Side-chain substitutions in a minibinder against a helix-turn-helix transcriptional regulator

A phenylalanine on a helix near the N-terminus of the target, a helix-turn-helix transcriptional regulator, offers its aromatic ring to both helices of a 76-residue minibinder. All structures and effects described here are predictions, and none rests on a binding measurement.

Target sequence: MTEGPARNGNLLGSFIRAQRQMANLSLRELSALTEISNPYLSQIERGLSEPSARVLKSIAQALNLSAEALFAQAGLMPESPPRDDNSTETAIRTDSRLSESQKLALLAVYRSYVAAGDHRDNDGRAEP

Starting binder: SSILEREIPKLEQQIQNNQQQIQKLQKQLPALEAKGPGSDDTIEAIKSMIKFLKRKNQKYRKILKAVQKEAKRLNQ

That phenylalanine is target F15, initially met by binder L25, A45, I46 and M49. The interface continues across target N64 to Q73 and reaches a further helix bearing target S101 to S112. Each mutant is made from the incumbent, the best design up to that point.

The first mutant combines Q28I, A45L, I46S and V67M. Binder Q28 hydrogen-bonds to target Q19 and touches M22, A45 meets target L11 and F15, I46 also meets F15, and V67 rests on target A105. Predicted affinity following these substitutions turns out far lower. No reliable complex emerges. Crowding and lost nonpolar contact around F15 are plausible causes, as is removal of the glutamine's hydrogen bond.

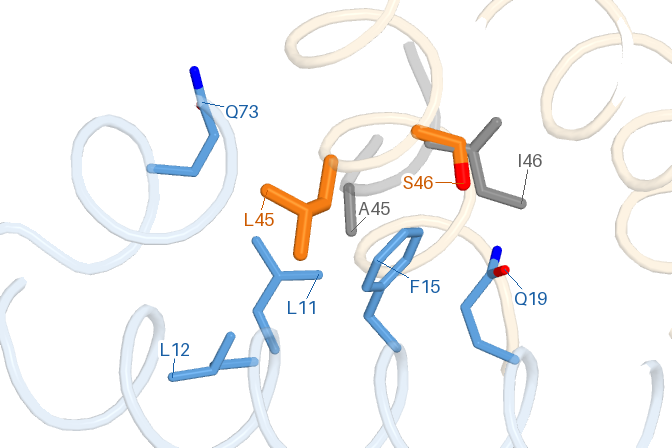
Binder A45L and I46S near target L11 and F15, with old side chains gray, new ones orange and target residues blue. Dashes in these pictures mark polar contacts in a single prediction; a bond that most other predictions lack is treated as absent in the text.

Binder R6 has no persistent partner, I46 lies against target F15, and F52 covers target E68, A69 and A72. Consider R6A, I46L and F52H, which together tend to worsen predicted binding. The binder's placement becomes uncertain, leaving no contacts from which to identify the cause.

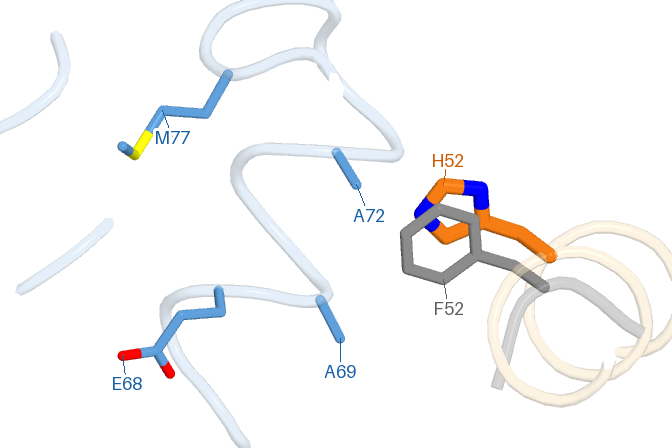
Binder F52H beside target E68, A69 and A72.

The next mutant carries S2A, Q21E and L25H. Binder S2 makes no lasting contact, Q21 hydrogen-bonds to the backbone of target N64 and touches L65, and L25 meets target F15. The predicted direction for binding is upward, and this becomes the incumbent. A2 stays free, E21 keeps L65 while bonding to the backbone of target S66, and H25 retains F15, although binder L32 leaves target M22. A carboxylate can accept a backbone hydrogen bond and an imidazole can pair with an aromatic ring, so either may contribute.

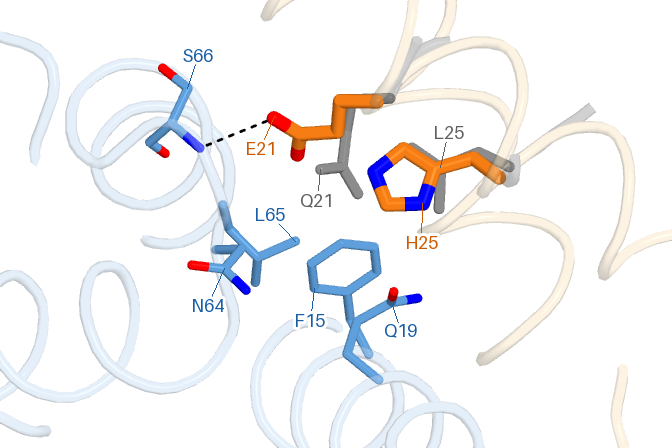
Binder Q21E and L25H with target F15, N64, L65 and S66.

F52K alone replaces the binder ring covering target E68, A69 and A72. Computed affinity turns out far lower, and the complex has no dependable arrangement. Although lysine could in principle pair with E68, a flexible, charged chain is probably a poor cover for the alanine methyl groups.

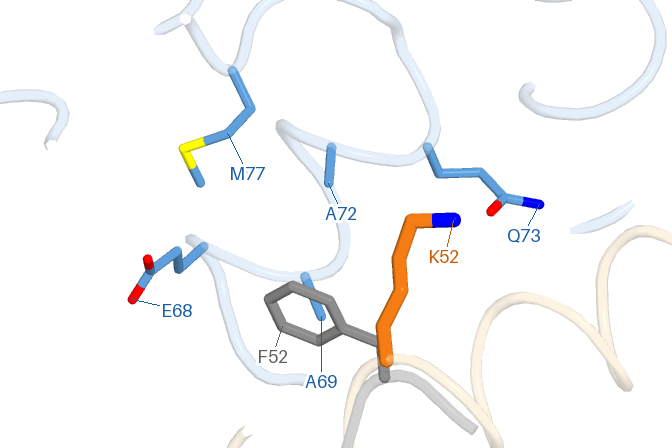
Binder F52K near target E68, A69, A72 and Q73.

In the incumbent, K24 hydrogen-bonds to the backbone of target L63, L53 sits on target A69, and E70 bonds to target S101 while touching Q102 and A105. Consider K24Y, L53Y and E70D, which are expected to weaken binding greatly. No trustworthy structure results. Tyrosine may be too large at 53, or aspartate too short to reach S101.

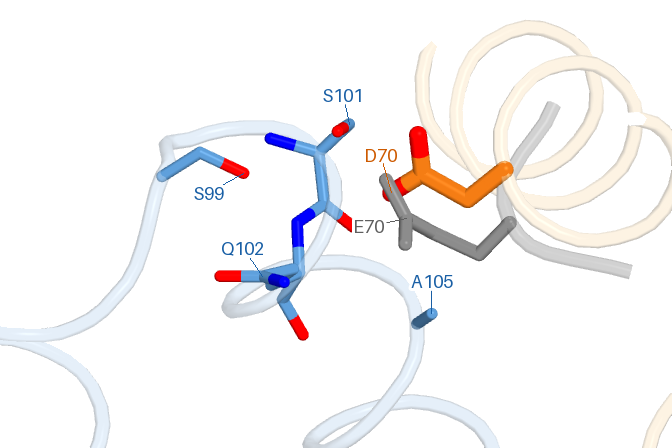
Binder E70D, laid onto the earlier design's pose, near target S101, Q102 and A105.

R6A, A45L and R73P alter binder arginines that graze target Y113 and Q102, respectively, and the alanine against target L11 and F15. Modelled binding moves sharply downward, with no settled geometry. Leucine at 45 again accompanies a large loss, suggesting limited room, but proline may also disrupt the end of the second helix.

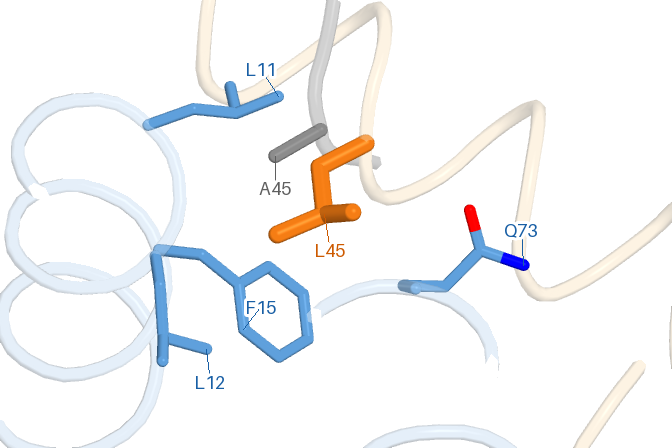
Binder A45L beside target L11, F15 and Q73.

Another mutant joins E21M, H25L and I63Y. Binder E21 touches target L65 and bonds to the S66 backbone, H25 meets target F15, and I63 brushes target L104 and A108. Predicted affinity turns out lower. M21 keeps L65 without the hydrogen bond, L25 keeps F15, and Y63 presses more fully on L104 and A108. Binder L32 regains target M22, but binder D41, F52 and E70 lose packing against target L11, E68 and S101, respectively. The added packing may not repay these losses and the missing polar anchor at 21.

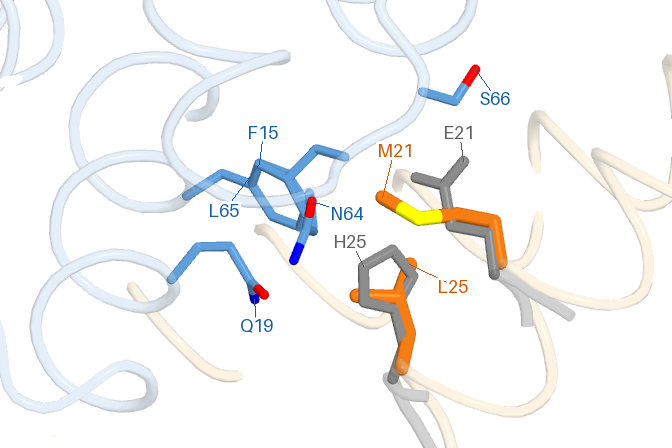
Binder E21M and H25L with target F15, L65 and S66.

Binder T42 only skims target S14 and A18, while K56 lies against target E68 and forms a salt bridge with it. Consider T42V and K56Y, which tend to improve predicted binding and are carried forward. V42 settles onto S14 and A18, and Y56 spans E68 and A69. Binder L32 recovers target M22, binder S48 hydrogen-bonds to target Q73, and binder F52 trades E68 for Q73. Broader packing appears to outweigh the salt bridge, though neither substitution can be credited alone.

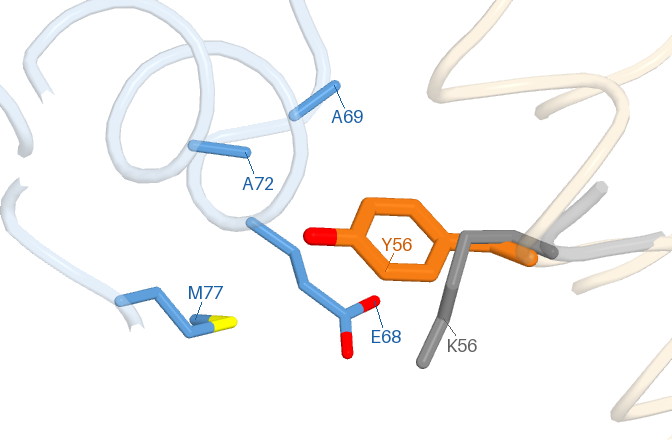
Binder K56Y beside target E68, A69 and A72.

K24Q, K59E and Q68T involve lightly engaged binder residues: K24 grazes target Q19 and L63 to L65, K59 brushes target E68, and Q68 has no regular partner. The computed direction for binding is steeply downward. None of the new residues holds a contact, and binder I3, E7 and A66 lose target V109, S112 and S101, respectively. Local contacts explain little here, although removing positive charge and placing glutamate near target E68 could be unfavorable.

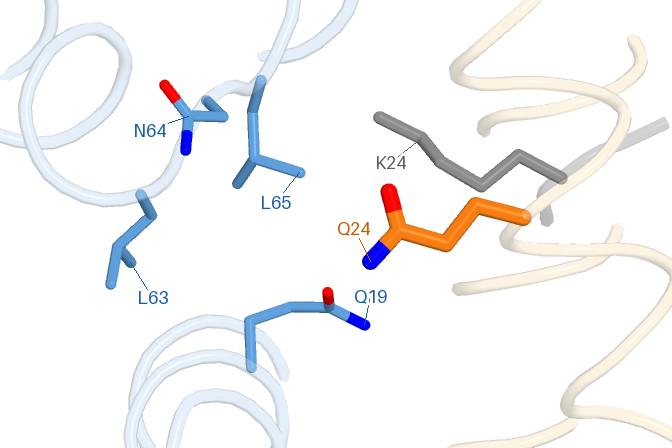
Binder K24Q near target Q19, L63, N64 and L65.

N18Q, M49F and E70N come next. Binder N18 lightly touches target S66, M49 nestles among target F15, A69, L70 and Q73, and E70 bonds to target S101 beside Q102 and A105. Expected affinity turns out far lower, and the binder cannot be placed reliably. A rigid ring may not fit where methionine bends, and asparagine may fall short of S101.

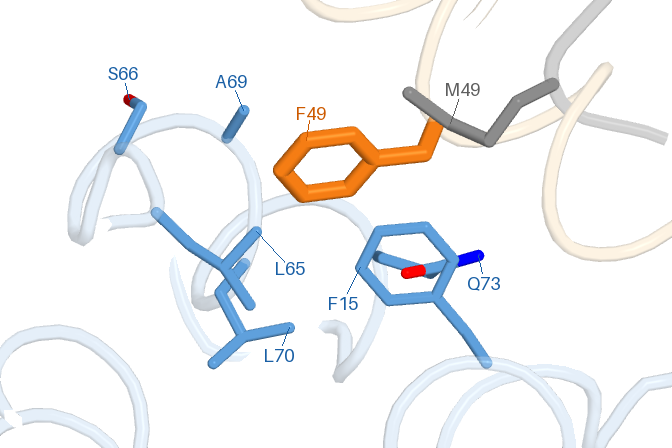
Binder M49F among target F15, A69, L70 and Q73.

Binder V42 rests on target S14 and A18, and E44 lies along target L11. Consider V42L and E44V, which are predicted to worsen binding. L42 retains only A18, V44 has no stable contact, and binder L32 again parts from target M22. Shape and reach seem to matter more here than added hydrophobicity.

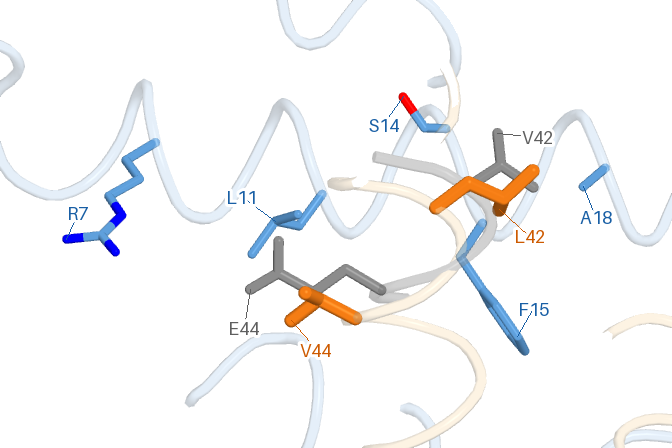
Binder V42L and E44V with target L11, S14 and A18.

I3E, V42W, F52Y and E70R span the interface. Binder I3 meets target V109, V42 meets target S14 and A18, F52 covers target A69, A72 and Q73, and E70 engages target S101, Q102 and A105. Predicted binding heads far downward, without a credible complex. Charge against a valine, extra bulk at 42 or 52, and charge reversal at 70 are all possible causes.

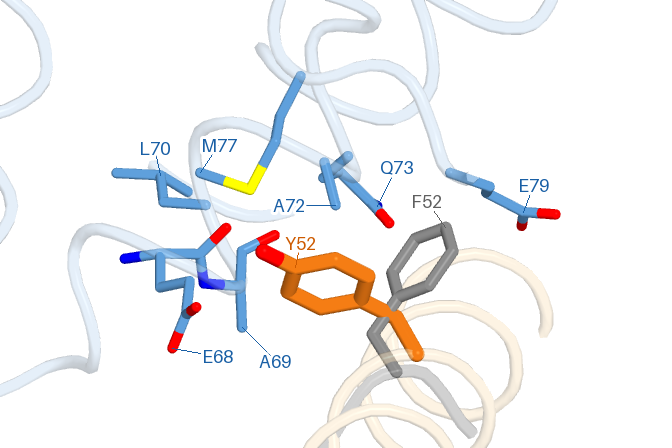
Binder F52Y, superimposed on the earlier design's pose, near target A69, A72 and Q73.

F52H now appears alone, changing the binder ring over target A69, A72 and Q73. Modelled affinity turns out higher, and H52 enters the incumbent. It touches the same residues, so the contacts do not explain the gain. A smaller, more polar ring may suit a surface shared by alanines and glutamine. The earlier loss involving F52H therefore probably reflects its companion substitutions or the different background.

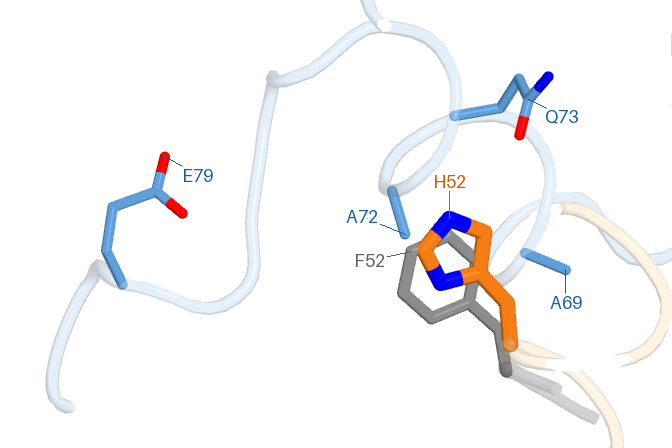
Binder F52H against target A69, A72 and Q73.

Binder H52 covers that same patch, Y56 lies over target E68 and A69, and A66 meets target S101 and L104. Consider H52T, Y56R and A66V, which greatly weaken computed binding. T52 scarcely reaches A69 and A72, R56 forms a salt bridge with E68, and V66 meets target A105. The binder shifts, with I3 leaving target V109 and Y113 and E7 losing its bond to target S112. A salt bridge again seems a poor exchange for ring packing, though bulk at 66 could also drive the shift.

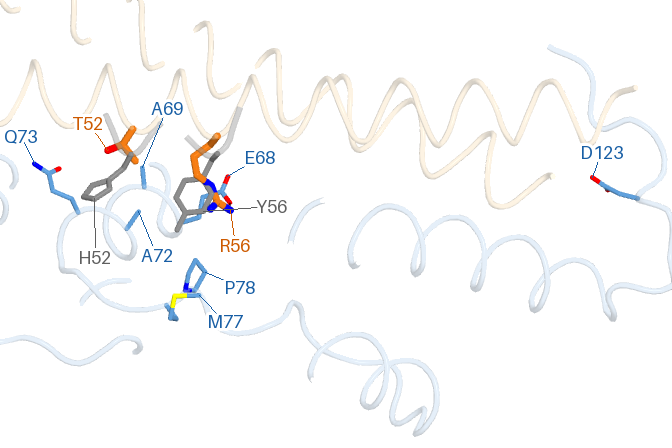
Binder Y56R and H52T near target E68, A69 and A72.

I3Y, H25W, H52F and Y56W each enlarge a binder side chain. I3 touches target V109 and Y113, H25 meets target F15, H52 covers target A69, A72 and Q73, and Y56 spans target E68 and A69. The predicted direction for binding is strongly downward, and no well-defined complex forms. The combined bulk may prevent the helices from seating.

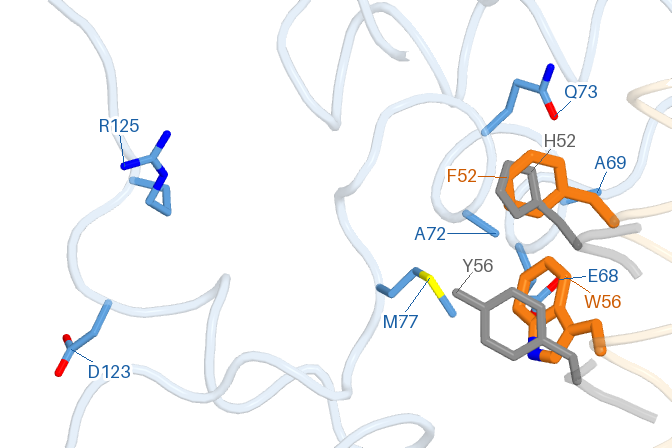
Binder Y56W and H52F near target E68, A69, A72 and Q73.

Another mutant combines K10R, E21Q, A45G and Y56F. Binder K10 hydrogen-bonds to target S112, E21 engages target L65 and the S66 backbone, and Y56 covers target E68 and A69. Binder A45 touches target L11 and F15 and bonds through its backbone to target Q73. Predicted affinity turns out higher, and all four are kept. R10 merely grazes S112, while Q21 retains L65 and bonds to the backbones of both N64 and S66. G45 keeps only the Q73 bond, and F56 extends its coverage to target A72. An amide that both donates and accepts hydrogen bonds may help, as may a less polar ring, but their effects are not separated.

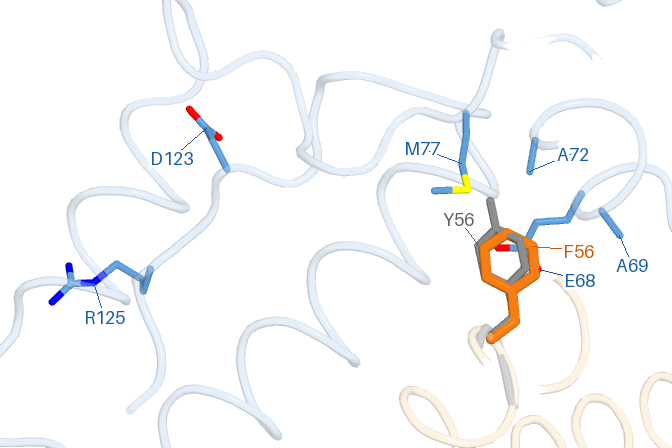
Binder Y56F against target E68, A69 and A72.

This mutant is the best design overall and is predicted to bind far better than the start. It carries S2A, K10R, L25H, T42V, A45G, F52H and K56F, with position 21 restored to glutamine.

Final binder: SAILEREIPRLEQQIQNNQQQIQKHQKQLPALEAKGPGSDDVIEGIKSMIKHLKRFNQKYRKILKAVQKEAKRLNQ

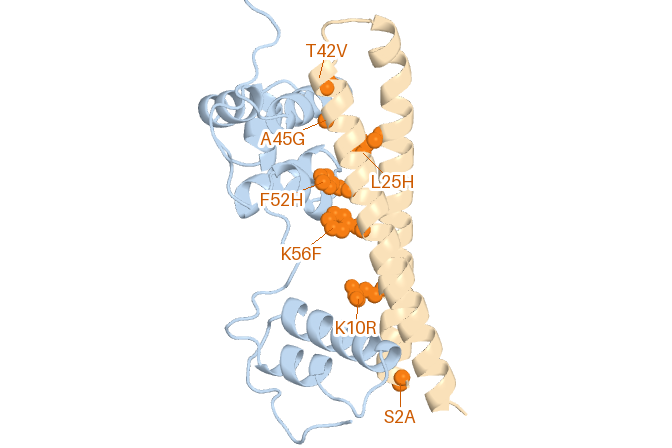
The whole final complex, with the target pale blue, the binder pale orange and side chains that differ from the start as orange spheres.

The predictions favor a binder that surrounds target F15 with moderately sized side chains, here H25, I46 and a flexible M49, with glycine or alanine at 45 and a compact valine at 42 against target A18. Over target A69 and A72 they favor single rings, histidine at 52 and phenylalanine or tyrosine at 56, alongside L53. The preferred design also has hydrogen bonds from binder Q21 and K24 to the target loop backbone, from S48 to target Q73, from Y60 to target E68, and from E7 and E70 to target S112 and S101, with nonpolar I3 against target V109.

The clearest thing to avoid is lysine at 52. On the weaker evidence of combined substitutions, the predictions also disfavor bulkier residues at 42, 45, 49 and 53, tryptophan at 25 or 56, a nonpolar residue at 21, and replacement of binder K24, K59 or E70.